Substitutions in an antibody Fv against an AsnC/Lrp ligand binding domain

The target is the transcription regulator AsnC/Lrp ligand binding domain-containing protein.

Target sequence: MKACVLLRCRPGTYREVVKKVESMIDVKTVFPSLGRWEVVLKIEANNIRGLANAIRRLRAIEEIEFSETLIELPGAG

Starting Fv, with VH and VL each numbered sequentially: VH: EVQLVESGGSVVQPGRALRLSCAASGISFSNNKSYWVRQAPGKGLEWLGVIRASDDKSYYADSVKGRFTISRDNSKNTLYLQMNSLRIEDTAVYYCAKPDDGDPDTDDYMVVWGQGTTVTVSS VL: QSVLTQPRSVSGSPGQSVTISCTGTSSDPRYFVDLSWYQQHPGKAPKFMIYDASKRASGVPDRFSGSKSGNTASLIISGLQAEDEADYYCSSYVPGTGWVFGGGTQLTVL

In silico complex, binder last:
Amino acid sequence: MKACVLLRCRPGTYREVVKKVESMIDVKTVFPSLGRWEVVLKIEANNIRGLANAIRRLRAIEEIEFSETLIELPGAG
Amino acid sequence: EVQLVESGGSVVQPGRALRLSCAASGISFSNNKSYWVRQAPGKGLEWLGVIRASDDKSYYADSVKGRFTISRDNSKNTLYLQMNSLRIEDTAVYYCAKPDDGDPDTDDYMVVWGQGTTVTVSS
Amino acid sequence: QSVLTQPRSVSGSPGQSVTISCTGTSSDPRYFVDLSWYQQHPGKAPKFMIYDASKRASGVPDRFSGSKSGNTASLIISGLQAEDEADYYCSSYVPGTGWVFGGGTQLTVL
């Protein structure tokens, strides 16, 4: 089960956030960006509870001000 | 009957390599994350790393990063720890652990443990 | 330094209650993610006891309970029995690091 997570970081901290999220086993891809969202990442887990756990761990990162999660529809491939 | 059994622990000299195995029965390495943990004599537990079942991506604690590699063989239902450039401080009992396949509430936790295998690094 | 701090030892008499603490390095409760407790008897593998700070694992007696407040988690053992003499470890997931264990607490039953 997959989700896309969009992060806005505290000013000047996006590199630190990238470093932390790259080390998380559920994170497949990390893409720093310019604009409204400073870090875009993909997460993968076995089920919806695993996704919820991964999101909770992301939200434990102090430097993240806002996040939005887009969950993949089952069977979309 | 759910069981994990580690093997391959021995006495080796510093700088050598050693491969540990963890055989599973009643539970599968193909369904969830799998972990290695060690415990030096008289010391606490130290988490070493994890392998993800879907694509074999792995992540390691800083103490072993670059020297240890976790892998698995689904056809044998076996998890491996390849330990290179062994040091005296790698002397420990090594455990494999994983979540229970049947309980999503405890996903990601170290629920099922093997009995451990002892590695001694000495000259 | 360990991210999770536990007392080195605690003791109690049979039938009493004891509390084993586990203190994180941050006052933000979000840093206590997936908090769990493990029991280890000498020469044995760790046994999974408590998860999500307060939920008992399957087969664990209800005299074992867990709680969390702020940056401190507690394992509470009521009705202490001789077989409870063991080492106890807390564990948590730390973003950027992975799973970490506390230093362990030796429980002696007098």
């Amino acid at each position: 089960m997959k989700a896309c997570v969009l992060l806005r970081c505290r000013p000047g901290t996006y590199r630190e956030v990238v470093k932390k999220v790259e080390s998380m086993i559920d994170v497949k891809t990390v893409f720093p960006s310019l604009g409204r969202w400073e870090v875009v990442l993909k997460i993968e887990a076995n089920n919806i509870r695993g996704l919820a756990n991964a999101i909770r761990r992301l939200r434990a990162i102090e430097e993240i001000e806002f996040s939005e999660t887009l969950i993949e529809l089952p069977g979309a491939g | 009957e759910v069981q994990l059994v580690e093997s391959g622990g021995s006495v080796v000299q510093p700088g050598r390599a050693l491969r540990l195995s963890c055989a599973a029965s009643g539970i599968s390495f193909s369904n969830n994350k799998s972990y290695w943990v060690r415990q030096a004599p008289g010391k606490g537990l130290e988490w070493l790393g994890v392998i993800r079942a879907s694509d074999d991506k792995s992540y390691y604690a800083d103490s072993v990063k670059g020297r240890f590699t976790i892998s698995r063989d689904n056809s044998k239902n076996t998890l491996y720890l390849q330990m290179n450039s062994l040091r005296i401080e790698d002397t420990a009992v090594y455990y494999c652990a994983k979540p229970d396949d049947g309980d999503p509430d405890t996903d990601d936790y170290m629920v099922v443990w093997g009995q451990g295998t002892t590695v001694t690094v000495s000259s | 330094q360990s991210v999770l701090t536990q007392p080195r030892s605690v003791s109690g008499s049979p039938g009493q209650s004891v509390t084993i603490s586990c203190t994180g390095t941050s006052s933000d409760p979000r840093y206590f993610v997936d908090l769990s407790w493990y029991q280890q008897h000498p020469g044995k593998a760790p046994k999974f006891m408590i998860y999500d700070a307060s939920k008992r694992a399957s087969g664990v007696p209800d005299r074992f309970s867990g709680s969390k407040s702020g940056n401190t988690a507690s394992l509470i053992i009521s009705g202490l029995q001789a077989e409870d003499e063991a080492d106890y470890y807390c564990s948590s997931y730390v973003p950027g690091t992975g799973w970490v264990f506390g230093g362990g607490t030796q429980l002696t039953v007098l």

Every structure and outcome here is a prediction, and none rests on a binding measurement.

VL G96->L is predicted to impair binding. This CDR-L3 glycine grazes target K20, S23 and M24, and the leucine variant cannot be placed reliably. There may be little room for a side chain so close to the target.

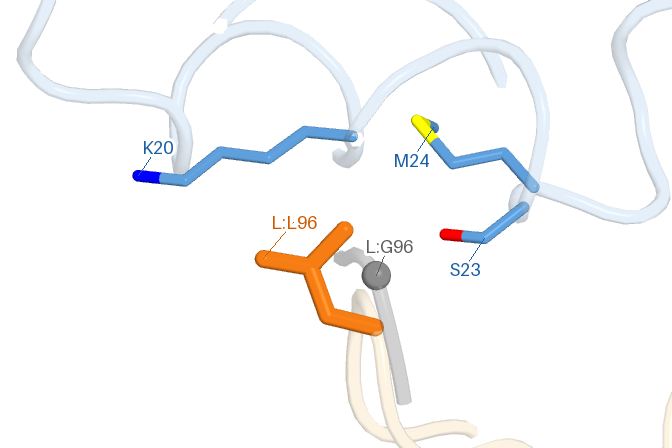
VL G96->L near target K20, S23 and M24, with the old side chain gray, the new one orange and the target blue. Throughout, dashed lines are the polar contacts of just the one model drawn; some don't hold up in repeat predictions, and the text doesn't count them.

With VH K57->Y, the modelled interaction gets weaker. The CDR-H2 lysine hydrogen bonds to the backbone of target V27, a job that may need a flexible donor. With tyrosine, the binding mode is uncertain.

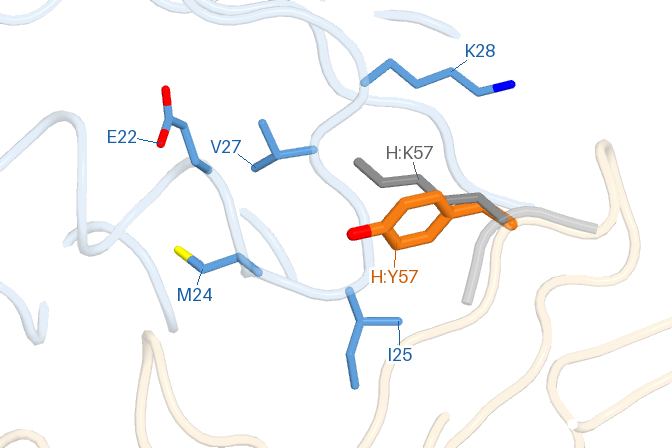
VH K57->Y near target E22, M24, I25, V27 and K28.

VL V33->Y is expected to enhance affinity. Valine in CDR-L1 only rests against target R57, whereas tyrosine lies against both R56 and R57 and hydrogen bonds to the N53 backbone. Its reach and polar tip probably suit this arginine-rich helix. VL D52 gains a salt bridge to target R49, while VL D34 loses its bridge to R56. This becomes the working design.

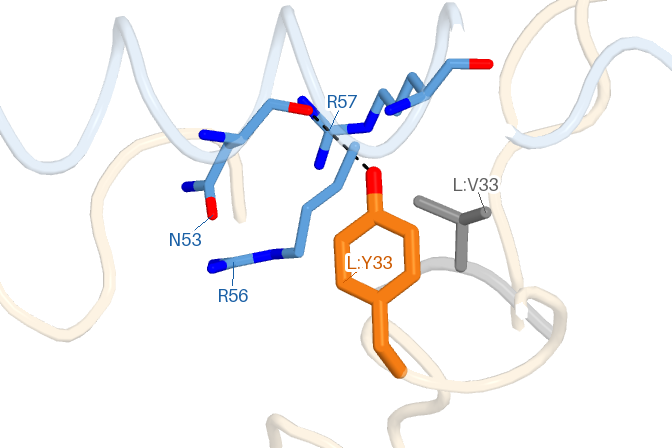
VL V33->Y by target N53, R56 and R57, with the old binder overlaid on the new pose.

VL Y51->R + VL Y93->M is predicted to impair binding severely, and no dependable pose emerges. Framework Y51 only brushed target R49, while Y93 in CDR-L3 sat against target M24 and R57. Either added positive charge near R49 or the loss of a ring could be responsible.

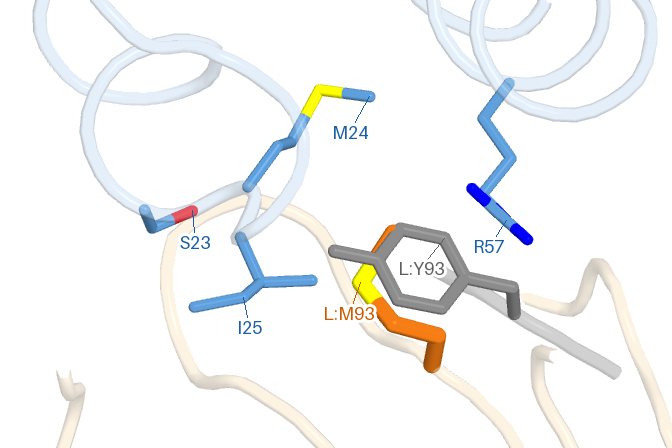
VL Y93->M near target S23, M24, I25 and R57.

VL D52->Y leaves predicted affinity about the same. CDR-L2 trades its salt bridge with target R49 for ring packing against R49 and N53 and a hydrogen bond to N53. The exchange appears even, and aspartate stays.

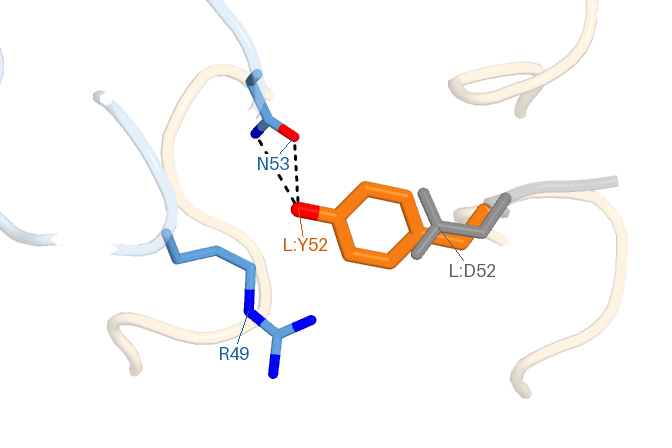
VL D52->Y beside target R49 and N53.

For VH P104->R + VL D28->N, the modelled interaction gets stronger. The CDR-H3 proline hardly reached the target, but arginine hydrogen bonds to target R49 through its backbone, so its charge need not be the benefit. VL 28, previously without a stable contact, now meets target A60 and hydrogen bonds to its backbone. Either could explain the gain, and both enter the working design.

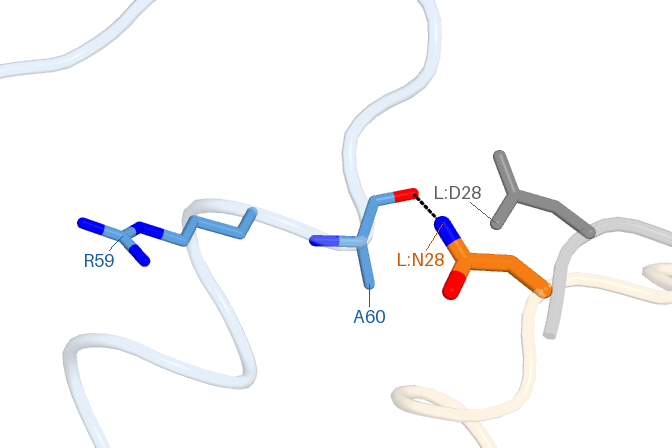
VL D28->N beside target R59 and A60.

VH Y109->T + VL Y33->I is expected to reduce affinity. Isoleucine sits against target R57 and A60 but cannot replace the tyrosine's hydrogen bonds to R57 and the N53 backbone. VH 109 gives up only a glancing contact with target R49. The polar losses are the more visible cause, though the pairing leaves that open.

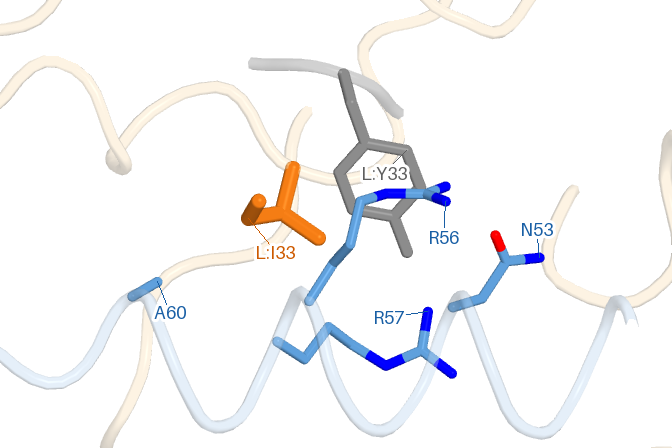
VL Y33->I among target N53, R56, R57 and A60.

VL R30->P weakens the modelled interaction. Despite its like charge, the arginine lies against target R59 as well as A60, and proline keeps neither contact. VL N28 also loses its hydrogen bond to target A60, suggesting that proline disturbs this stretch of CDR-L1.

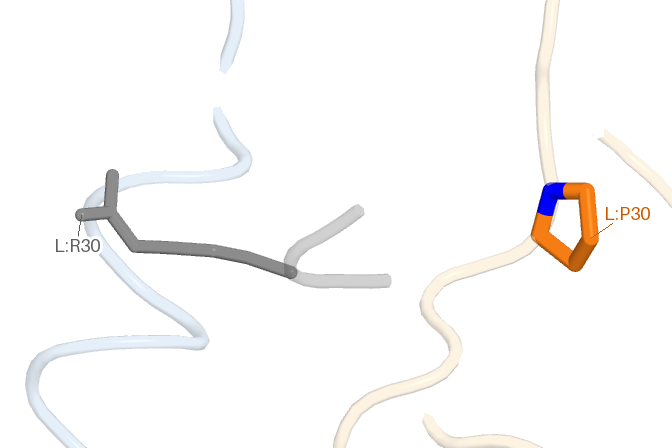
VL R30->P, with the old binder overlaid on the new pose.

Predicted binding hardly changes with VH D105->E + VL N28->M. Glutamate preserves the bond from the binder's backbone to target R49, while methionine lets go of target A60. That asparagine contact therefore looks dispensable, unless glutamate compensates. Neither substitution is kept.

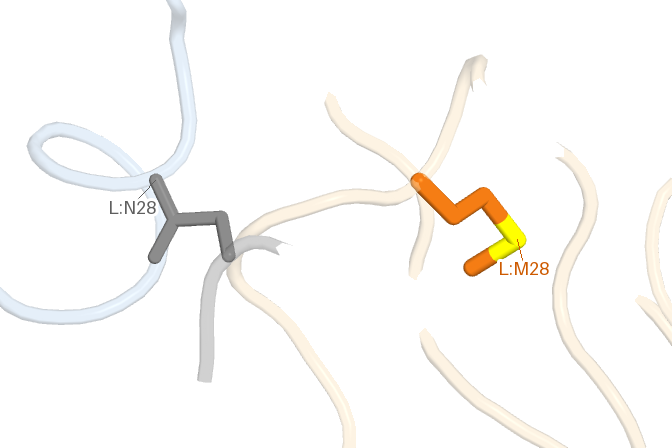
VL N28->M, with the old binder overlaid on the new pose.

VH D105->A + VH Y109->V is predicted to impair binding. Alanine still bonds to target R49 through its backbone, and valine forfeits only a marginal touch there, but VL Y33 slips off target R57. The cost could come from removing negative charge near R49, or from losing a tyrosine that supports CDR-H3.

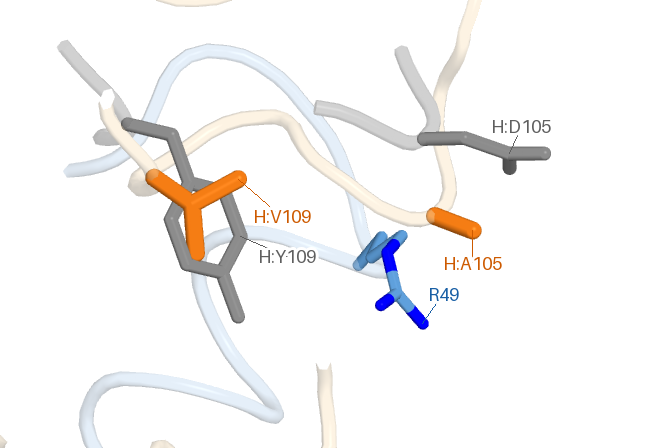
VH D105->A + VH Y109->V near target R49.

The modelled interaction also gets weaker with VL D34->S + VL T97->S. The salt bridge from VL 34 to target R57 dwindles to a faint contact, and VL 97 loses its slight touch on target S23. The missing charge is the likelier cause, although it is not tested alone.

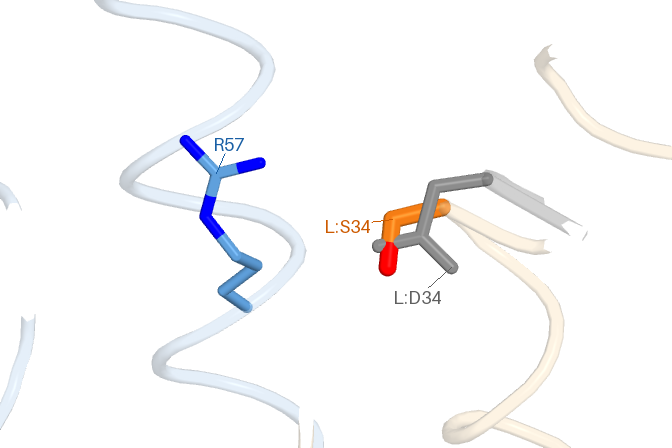
VL D34->S beside target R57.

VH N31->K + VL Y33->V is expected to reduce affinity. In CDR-H1, both VH 31 and its neighbour N32 lose their hydrogen bonds to target N46. Valine again manages only to pack against target R57. Since it already fared worse than tyrosine on its own, it probably accounts for some of this loss.

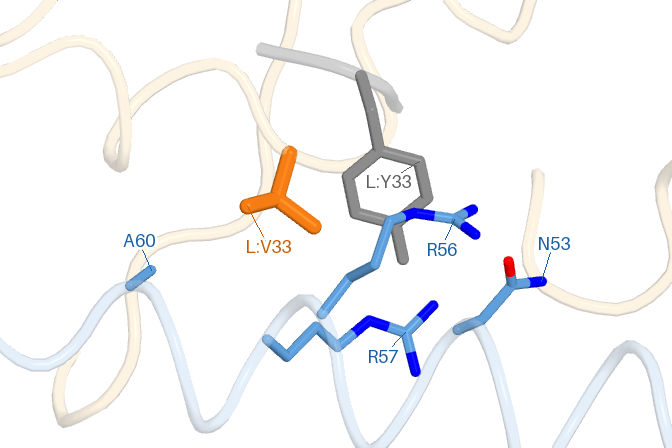
VL Y33->V among target N53, R56, R57 and A60.

With VH D108->G + VL F32->L, the modelled interaction gets much weaker and the pose is unresolved. VH D108 had formed a salt bridge with target R57, despite the like charge of target D26 nearby. Glycine removes that bridge and may loosen CDR-H3. VL F32 had no consistent target contact but could help shape CDR-L1.

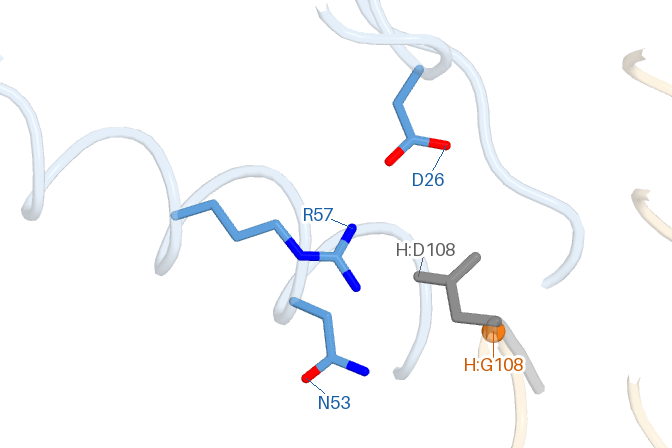
VH D108->G near target D26, N53 and R57.

VL Y33->E makes little difference to predicted affinity. Glutamate rests against target R56 without the tyrosine's hydrogen bonds, and VH D108 picks up one to target N53. General attraction to the arginines may compensate in a way valine and isoleucine cannot, so a ring appears optional here. The working design retains tyrosine.

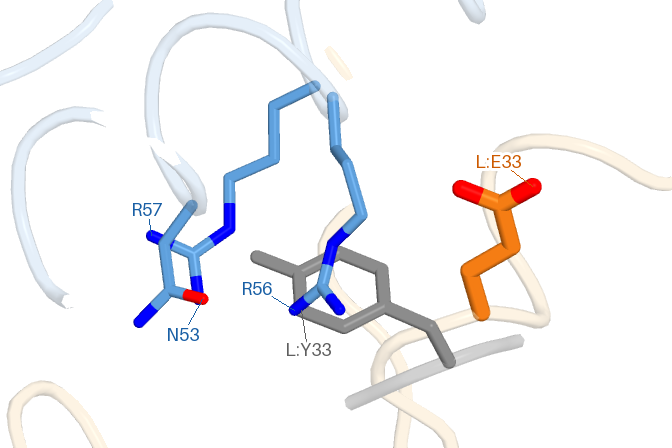
VL Y33->E by target N53, R56 and R57.

VH D107->Y + VL Y93->F is predicted to improve binding greatly. Where aspartate hydrogen bonded to target N47, tyrosine spreads across N46, N47, R49 and G50, and its backbone bonds to N53. Phenylalanine at VL 93 gives up a hydrogen bond to the target I25 backbone but nestles against S23 and M24 as well as R57. VH K57 and Y59 also gain contacts. Broader aromatic packing plausibly drives the gain, though neither substitution can be credited alone. Both join the working design.

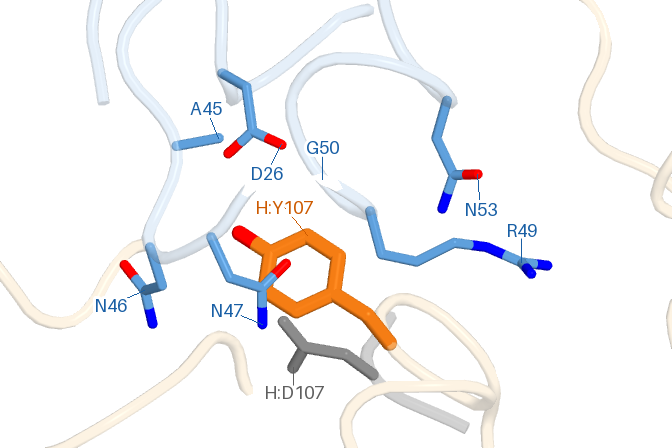
VH D107->Y against target D26, A45, N46, N47, R49, G50 and N53.

VL D34->E is expected to reduce affinity. Glutamate keeps the salt bridge to target R57 and adds a hydrogen bond to N53, yet VH N31 and Y107 lose contact with target N46, and VH D105 loses its backbone bond to R49. The longer side chain may shift the Fv, so length seems to matter along with charge.

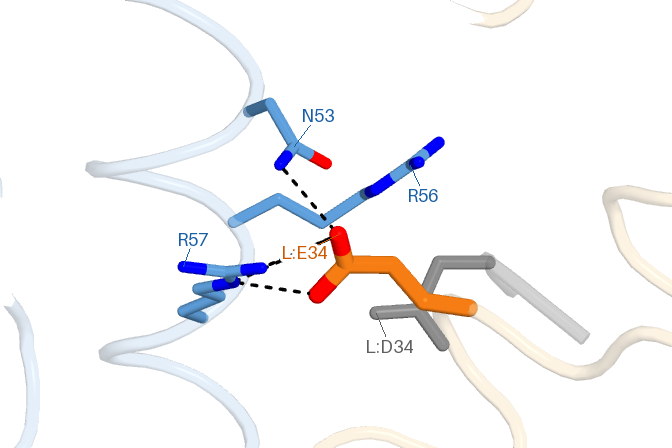
VL D34->E by target N53, R56 and R57.

VL Y31->K + VL D52->N leaves the modelled interaction essentially unchanged. VL 31 swaps packing on target A60 for a salt bridge to E62, while VL 52 loses its salt bridge to R49. These may cancel, and the pair is not adopted.

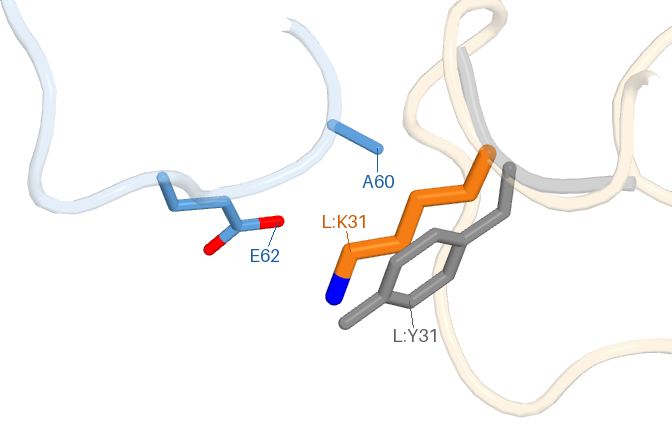
VL Y31->K beside target A60 and E62.

Predicted binding suffers with VH D55->E + VH D108->Y. VH 55 loses a tenuous contact with target K28. Tyrosine at VH 108 fits against target D26, G50, N53 and R57 and hydrogen bonds to D26 and the G50 backbone, but the R57 salt bridge is gone and VH Y107 comes away from N47 and R49. The new contacts may not repay those losses, and the working design stands.

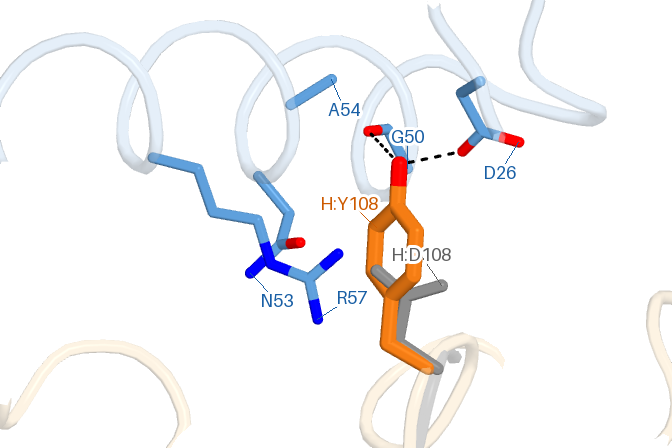
VH D108->Y among target D26, G50, N53, A54 and R57.

The best design overall carries VH P104->R + VH D107->Y + VL D28->N + VL V33->Y + VL Y93->F. It has a confidently modelled interface and is predicted to bind far more strongly than the starting Fv.

Final sequence: VH: EVQLVESGGSVVQPGRALRLSCAASGISFSNNKSYWVRQAPGKGLEWLGVIRASDDKSYYADSVKGRFTISRDNSKNTLYLQMNSLRIEDTAVYYCAKPDDGDRDTYDYMVVWGQGTTVTVSS VL: QSVLTQPRSVSGSPGQSVTISCTGTSSNPRYFYDLSWYQQHPGKAPKFMIYDASKRASGVPDRFSGSKSGNTASLIISGLQAEDEADYYCSSFVPGTGWVFGGGTQLTVL

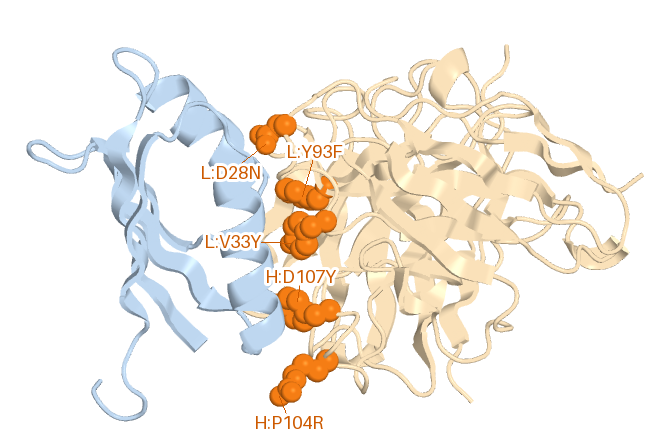
The final complex, with the target pale blue, the binder pale orange and the side chains that differ from the start as orange spheres.

Against this target, the predictions favor short acidic side chains at VL 34 and VH 108 to pair with target R57, with aromatic packing around them: tyrosine at VH 107 over target N46, N47, R49 and G50, and phenylalanine at VL 93 against S23, M24 and R57. Those two rings are only tested together. VL 33, facing target N53 and R56, does best with tyrosine or glutamate. The models also favor keeping glycine at VL 96, lysine at VH 57 for the target V27 backbone, and arginine at VL 30 over R59 and A60. VH K33, V50 and R52 hold the target's I25 and D26 loop but are never varied, while VL 28, 31 and 52 appear more forgiving.

The predictions argue against aliphatic residues at VL 33, leucine at VL 96, tyrosine at VH 57, proline at VL 30 and a longer acid at VL 34. Paired variants also caution against removing the acids facing target R57 or shrinking VH Y109. Extra contacts at one position are a poor guide when neighbouring residues lose theirs.